The starting design is an antibody Fv aimed at dihydrofolate reductase from a Verrucomicrobiales bacterium. Its heavy chain (HC) sits mostly against an acidic helix, while its light chain (LC) reaches across to the enzyme's N-terminus and a nearby hydrophobic patch. All structures and binding effects here are computed estimates, untested by experiment.

Target sequence: MVEVTLIAAVSADGFISCGRGIPWDLPEDKKHFRAYAEKKWLLLGRVTHSEMSGWFRDHHPLVMTRDAGCKVTPGQCVASVEEALHLAESADQPELLVCGGSQIYAEAMPFADKLVITHVDRILGAGLPFPKIHRQSWEPVSRIIHGTDALHDISFEIITWRRVAALPGAGWTVGEAA

Starting design: VH: EVQLQESGPSLVKPSQTLSLTCSVTGDPRAADEISWIRKFPGNKLEYMGYIYKDGNKYYHPSLKSRISITRDTSKNQHYLQLSSVTTEDTATYYCANLLYHYWGEGTLVTVSA VL: DIVLTQSPATLSVTPGDSVSLSCRASQSISRKLHWYQQKSHESPRLLIKYATMSVSGIPSRFSGSGSGTDFTLSINSVETEDFGMYFCQQVYNKPYTFGGGTKLEIK

Predicted complex (target, then binder):
């Protein structure tokens, strides 16, 4: 089986950066992403693939697009999350890592087993959205807090979320986060 | 409009090879992956295997010694061969694309002396 | 292999009734379960994918729920066109397997 994980940095008001004009500079979050993505199969859009040009080493990018003539290097094109999962399963991969952008996150969220979200303490007011994390469907399972320091003028926390239907006795109630 | 259509003999003798063709028309992405599924008398469904456009294949372990799934990209045709058949291979055979959820109409193959 | 047990084997109802069909997996399969309808002399038709996801062109009276080992297909206000066989399929691990089916028939 292949675990589907969405990894993203999200503003306090629910926006991701678009490909140009990243609204924050978080070196420790960049290190986190690079470490998490190492040697993994990635699902992403064409814009995100282009933005990550030169970052790919032992990765296997799958670029999701409706363009049947799509060709990318490195990686290959897929038309759906289901096709990406099928390829990852055929290659015995334990995880498919969804790296954005906004449309790709939206299409992948129904398939997601896990979310690794950097919650950035910044309000953007507008931008490309990340899908809403419904607290009745998701529970936090770990949390790492990064306060401000010499390299970070914005605090953030990295929360790993797992999908659950409603886990009795976990300190969460269905509907509280809805 | 996407259409998948199975064709081949409806009667096969025991010990012979069952050979079927799946023809795909419409959206060319419907041929990117073709799976074969069969339904036995009594409504039992069995996933037999697939071939993906890069040539990667999967065969059900119980069929691995007898099954061959191939394609001809120039004809948009996919082929199923099942060797050394017995009466237990009598079933309705379907080709399908399970990534976009298109199914052929199915073809009944009877294995009988 | 992962075994899917569907119950009941046959369900007799009157049009307008609301019904639930069960599929139980021999191990956790997360949400990696599909529901199909198959009428006489037709191919299977996908109704619900990944336990709960709607499929374009399928009437809203069909819905799915569950995760792990226990799954339910619900049909709100059965219509005459809904009679036939219903199968679940797991796509968690190869070989992918199907349940034995539930026959929905007119009372």
């Amino acid at each position: 089986m292949v675990e589907v994980t969405l990894i993203a940095a999200v503003s306090a008001d629910g926006f991701i950066s678009c490909g140009r004009g990243i609204p924050w500079d978080l070196p420790e979050d960049k290190k986190h992403f690079r470490a998490y993505a190492e040697k993994k199969w990635l699902l992403l859009g064409r814009v995100t693939h282009s933005e990550m040009s030169g970052w790919f080493r032992d990765h296997h990018p799958l670029v999701m697009t409706r363009d049947a003539g799509c060709k990318v290097t490195p990686g290959q094109c897929v038309a759906s999350v289901e096709e990406a999962l099928h390829l990852a399963e055929s290659a015995d991969q334990p995880e498919l890592l969804v790296c954005g952008g906004s449309q790709i996150y939206a299409e992948a969220m129904p398939f997601a087993d896990k979310l690794v979200i950097t919650h950035v303490d910044r309000i953007l007011g507008a931008g490309l959205p990340f899908p809403k994390i419904h607290r009745q469907s998701w529970e936090p399972v770990s949390r790492i807090i990064h306060g401000t320091d010499a390299l970070h003028d914005i605090s953030f926390e990295i929360i790993t979320w797992r999908r659950v239907a409603a886990l009795p006795g976990a300190g969460w109630t269905v509907g509280e986060a809805a | 409009e996407v259409q998948l259509q199975e064709s081949g003999p409806s009667l096969v003798k025991p010990s012979q090879t069952l050979s079927l063709t799946c023809s795909v028309t419409g959206d060319p992405r419907a041929a990117d992956e073709i799976s074969w599924i069969r339904k036995f008398p009594g409504n039992k469904l069995e996933y037999m295997g697939y071939i993906y456009k890069d040539g990667n294949k999967y065969y059900h372990p119980s069929l691995k010694s007898r099954i061959s799934i191939t394609r001809d990209t120039s004809k948009n045709q996919h082929y199923l061969q099942l060797s050394s058949v017995t009466t237990e291979d009598t079933a309705t055979y379907y080709c399908a694309n399970l990534l976009y959820h298109y199914w052929g109409e199915g073809t009944l193959v009877t294995v009988s002396a | 292999d992962i075994v899917l047990t569907q119950s009941p084997a046959t369900l007799s109802v009157t049009p307008g009734d609301s019904v639930s069909l069960s599929c139980r997996a021999s191990q956790s399969i997360s949400r990696k379960l599909h529901w199909y309808q198959q009428k006489s002399h037709e191919s299977p038709r996908l109704l619900i994918k990944y336990a709960t996801m709607s499929v374009s062109g399928i009437p809203s009276r069909f819905s799915g729920s569950g995760s792990g080992t226990d799954f339910t297909l619900s049909i709100n206000s059965v219509e005459t066109e809904d009679f036939g066989m219903y199968f679940c399929q797991q796509v968690y691990n190869k070989p992918y397997t199907f349940g034995g089916g539930t026959k929905l028939e007119i009372k």

Numbering runs sequentially along each chain, and binder residues carry an HC or LC label. On the target helix, HC Y50 and Y52 hydrogen-bond to E83, H86 and S90 between them, HC L99 packs against E83 and H86, and LC K49 forms a salt bridge with E82. LC Y50 and M53 cover the patch at target P110 and F111, and LC R31 bonds to the backbone of F111 and A112. Each candidate is compared with the baseline, the best design up to that point.

We begin with HC R29S in CDR-H1, where the arginine hydrogen-bonds to the backbone of target T65 and rests against A68 and A79. The substitution is predicted to hurt binding badly. The model cannot place this candidate reliably, but serine is probably too short to reach that loop.

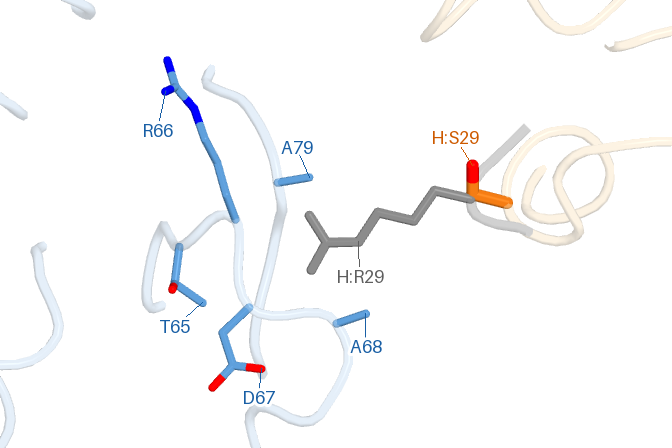
HC R29S near target T65, A68 and A79, with the old side chain in gray, the new one in orange and the target in blue. The close-ups each come from a single predicted structure, whose polar contacts are dashed; the description keeps to bonds found in a majority of the models.

Consider LC K32M in CDR-L1, replacing a lysine that bonds to the backbone of target V2. Predicted affinity is much lower, and no dependable pose emerges. Methionine is similar in length but has neither a charge nor a side-chain hydrogen-bond donor, which suggests that the polar tip matters.

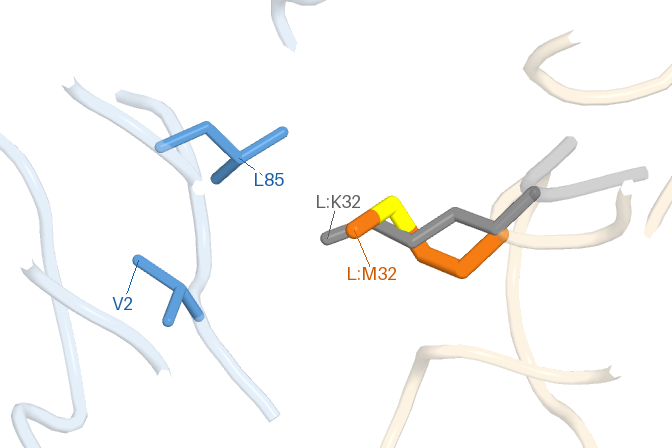
LC K32M beside target V2 and L85.

LC K32R exchanges the same V2-binding lysine for arginine. With it, the modeled hold on the target tightens. The arginine keeps the backbone bond and adds a salt bridge to target D113, plausibly because its broad, charged end can serve both partners. This candidate becomes the baseline.

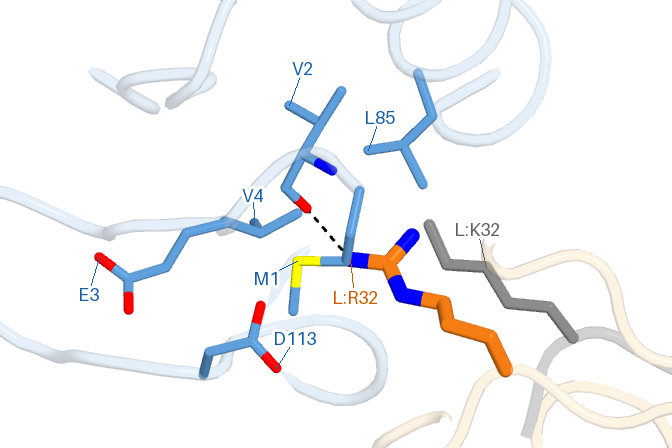
LC K32R among target M1, V2 and D113.

HC N56Y modifies a CDR-H2 asparagine that only grazes target S90. Computed affinity falls steeply, and the binder's placement becomes uncertain. A tyrosine may be too bulky here, though so faint an original contact explains little.

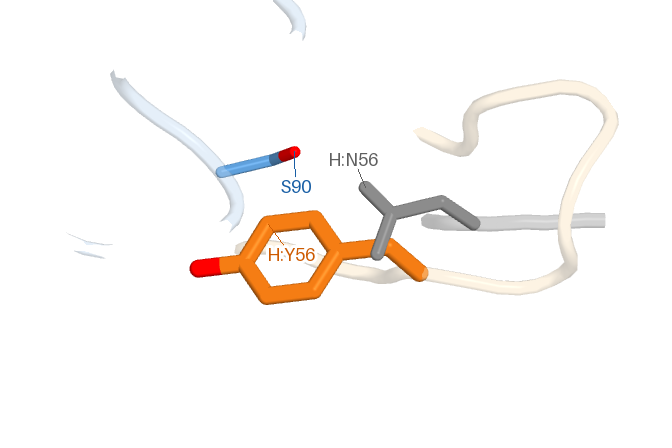
HC N56Y next to target S90.

In CDR-H3, HC Y100F removes the hydroxyl from a ring that packs against target A79. Modeling suggests that the binder loses much of its affinity. There is no trustworthy pose to inspect, and the old contact does not explain the loss, since phenylalanine could pack in the same way.

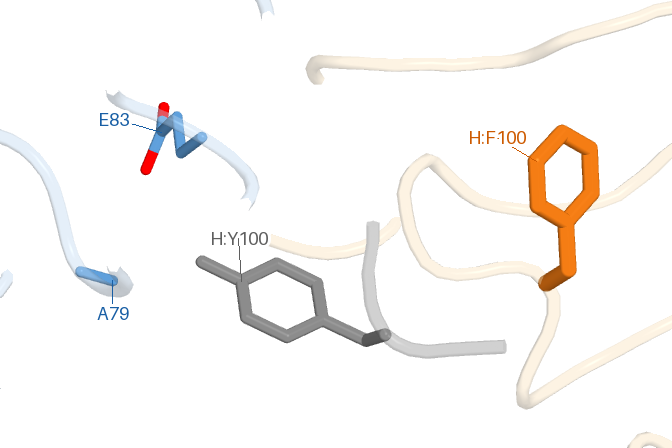
HC Y100F, laid onto the earlier design's pose, near target A79 and E83.

Next is LC Y92S, at a CDR-L3 tyrosine lying against target M1. It is predicted neither to help nor to hurt binding. Serine still touches M1, as LC S30 and R32 now do, and LC S30 gains a bond to target D113. Meanwhile, LC N93 and HC R29 lose bonds to the backbone of target M1 and D67, respectively. These shifts may cancel out, and the baseline stays.

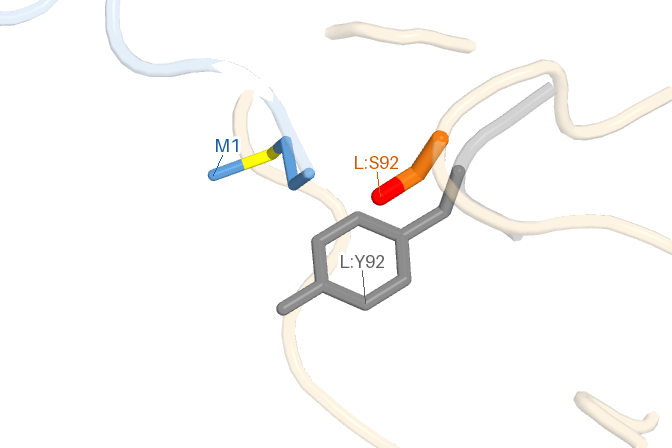
LC Y92S against target M1.

Now take HC H101Y together with LC T52F. In the baseline, the CDR-H3 histidine just brushes target E82, and the CDR-L2 threonine has no consistent contact. The pair raises predicted affinity. HC Y101 packs against target E82 and LC F52 against P110, while LC R32 and Y92 gain contacts with M1. HC E33 lets go of target H86, and HC Y100 loosens from A79. The new rings probably fill underused space, although the credit cannot be divided between them. Both are carried forward.

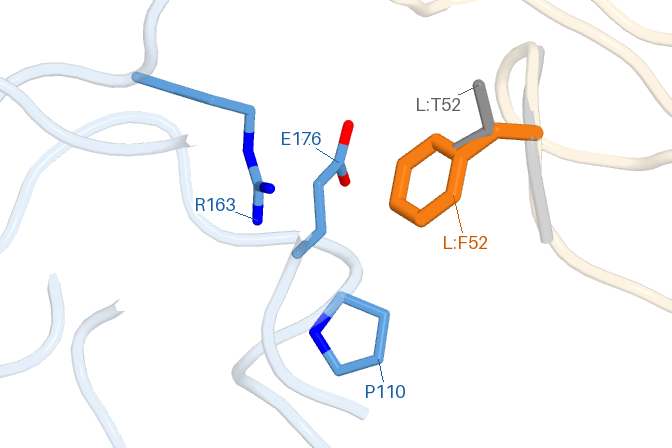
LC T52F with target P110, R163 and E176.

HC L99F replaces the CDR-H3 leucine nestled against target E82, E83 and H86. The predicted grip loosens greatly. Phenylalanine retains the contacts with E83 and H86 but loses E82, and LC R32 comes away from target M1. A larger, flatter side chain seems to fit this stretch of helix poorly.

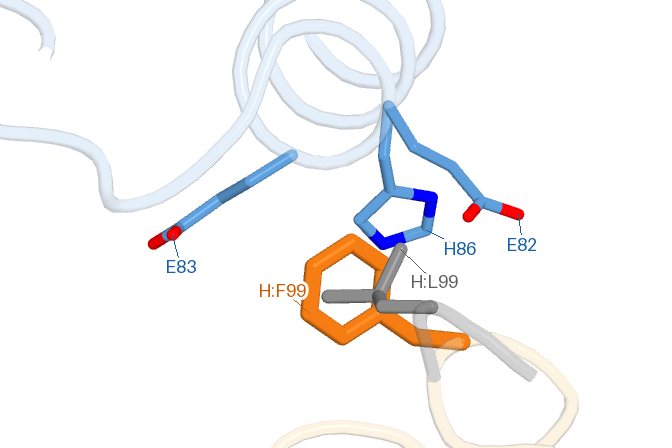
HC L99F against target E82, E83 and H86.

The candidate LC S30A/Y96L changes two hydrogen-bonding residues: the CDR-L1 serine bonds to target D113, and the CDR-L3 tyrosine to E89. Its computed affinity drops sharply. The alanine only skims target M1, and the leucine finds no lasting partner, though HC E33 regains its bond to target H86. Removing hydroxyls that face carboxylates is the likely cost, but either substitution could account for most of it.

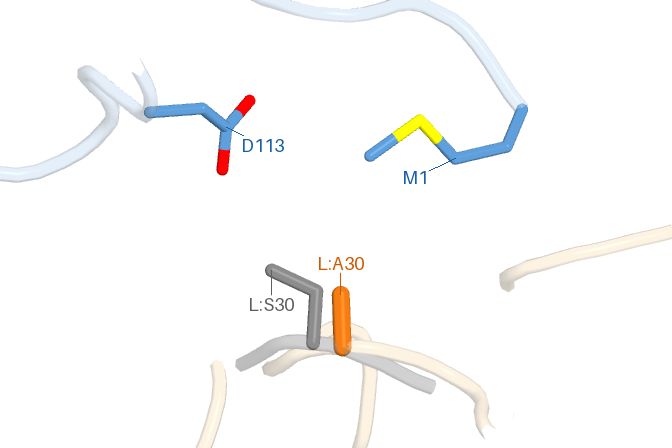
LC S30A near target M1 and D113.

LC Y92L returns to the tyrosine on target M1, which by now also shares a backbone-to-backbone hydrogen bond with it. Modeling indicates a loss of affinity. Leucine keeps the packing but not that bond. Elsewhere, HC Y50 loses its bond to target S90, and HC Y52 and LC R32 lose packing on E83 and M1, while HC Y100 gains contacts with A79 and E83. Since serine is tolerated on an earlier baseline, the trouble may be leucine's branched shape nudging the pose, more than the missing ring.

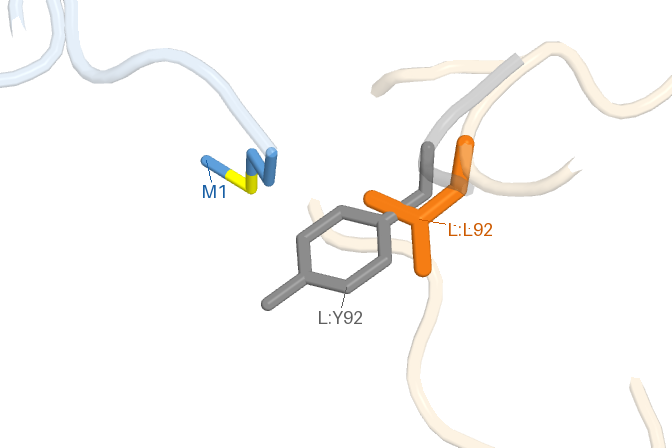
LC Y92L beside target M1.

HC Y100N alters a tyrosine that now only lightly touches target A79, S80 and E83. The substitution is expected to leave binding about the same. Asparagine makes no persistent contact, so the ring appears dispensable in this baseline, which is kept.

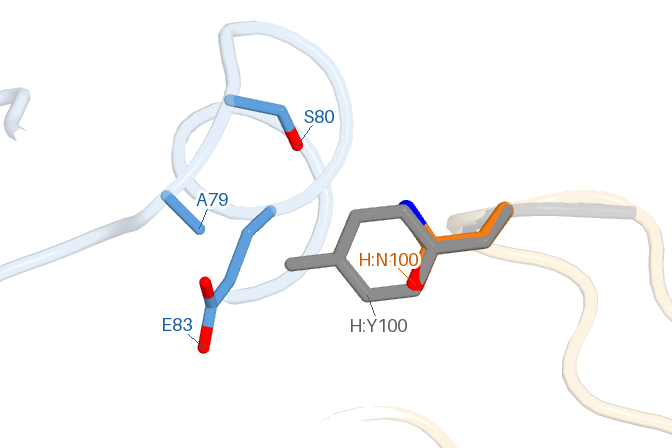
HC Y100N near target A79, S80 and E83.

Consider HC Y52W with LC R31P. The CDR-H2 tyrosine bonds to target E83 and packs against E83, H86 and L87. The CDR-L1 arginine bonds to the backbone of target F111 and A112, pairs with D113 and lies against R163 despite their like charges. Predicted affinity is far lower, and the model settles on no reliable arrangement. Tryptophan lacks the hydroxyl, while proline cannot donate hydrogen bonds and constrains the loop, so either could be responsible.

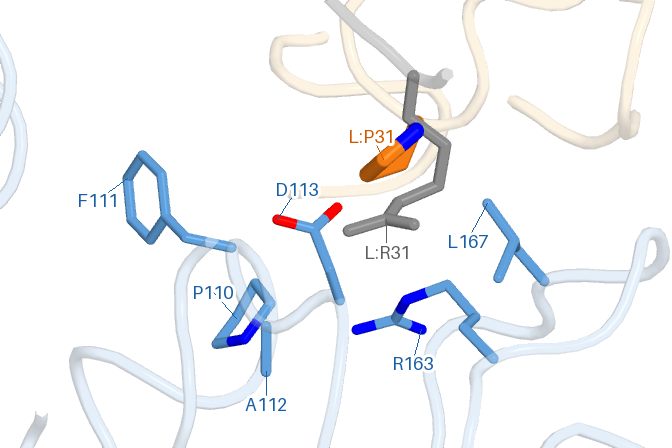
LC R31P with target F111, A112, D113 and R163.

HC Y100R puts arginine in place of the tyrosine skimming target A79, S80 and E83. The modeled hold tightens, and this becomes the baseline. The arginine has no steady partner, so direct contacts do not explain the gain. A positive charge near the acidic helix may help from a distance. A preference for polar groups here would also fit the asparagine and phenylalanine results, though the latter comes from an earlier baseline.

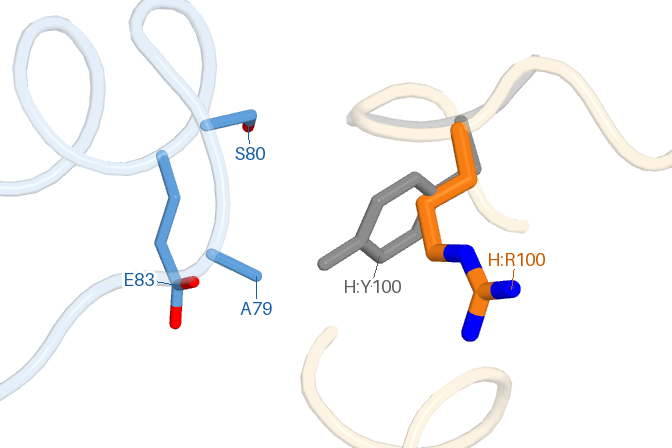
HC Y100R near target A79, S80 and E83.

HC E33S/L99R changes a CDR-H1 glutamate in marginal contact with target H86, along with the leucine on E82, E83 and H86. Computed affinity falls heavily, and the pose is left in doubt. Like phenylalanine, arginine may be too large for the leucine's niche, even with acidic neighbors, but its effect cannot be separated from the serine's.

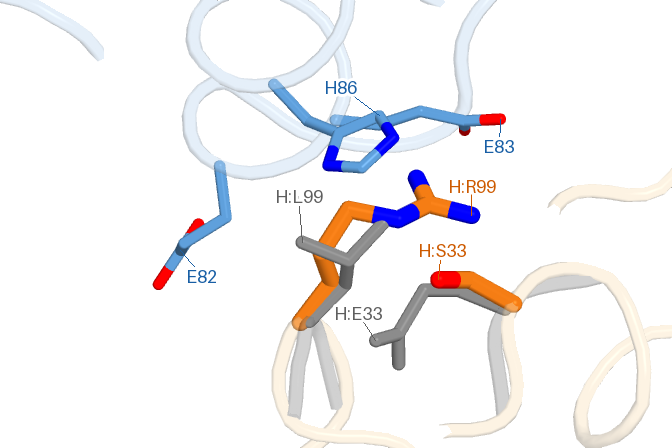
HC E33S/L99R, laid onto the earlier design's pose, by target E82, E83 and H86.

The best design overall carries HC Y100R/H101Y and LC K32R/T52F. It is predicted to bind far better than the starting design, and its interface is modeled with confidence.

Final design: VH: EVQLQESGPSLVKPSQTLSLTCSVTGDPRAADEISWIRKFPGNKLEYMGYIYKDGNKYYHPSLKSRISITRDTSKNQHYLQLSSVTTEDTATYYCANLLRYYWGEGTLVTVSA VL: DIVLTQSPATLSVTPGDSVSLSCRASQSISRRLHWYQQKSHESPRLLIKYAFMSVSGIPSRFSGSGSGTDFTLSINSVETEDFGMYFCQQVYNKPYTFGGGTKLEIK

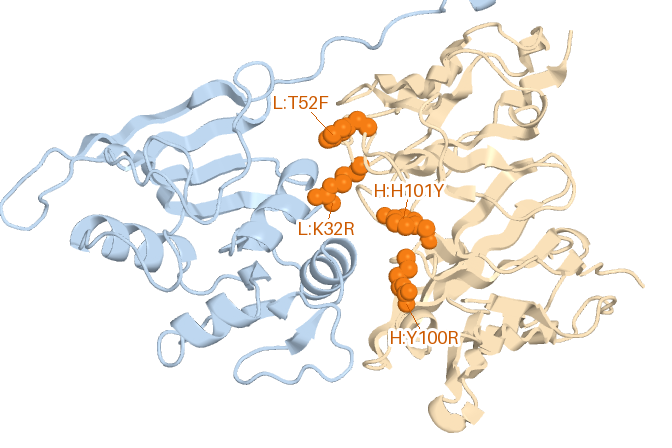
The whole final complex, with the target in pale blue, the binder in pale orange and the side chains that differ from the start as orange spheres.

On the target helix from E82 to S90, the predictions favor a compact leucine at HC 99, surrounded by tyrosines at HC 50, 52 and 101 and LC 96 that can hydrogen-bond to its polar side chains. Positive charge suits this acidic surface, through salt bridges from LC K49 and HC K53 and perhaps at longer range from HC R100. Arginines at HC 29, LC 31 and LC 32 supply long hydrogen-bond donors for exposed target backbone, while LC Y50, F52 and M53 give target P110 and F111 a hydrophobic cover.

The predictions argue against shortening HC 29, removing the charged tip at LC 32, adding bulk at HC 56 or 99, and placing phenylalanine at HC 100 or leucine at LC 92. They also discourage stripping the hydroxyls from LC 30 and 96 together. Overall, they favor keeping the established polar anchors and the snug leucine, and looking for gains at nearby positions that have little contact with the target.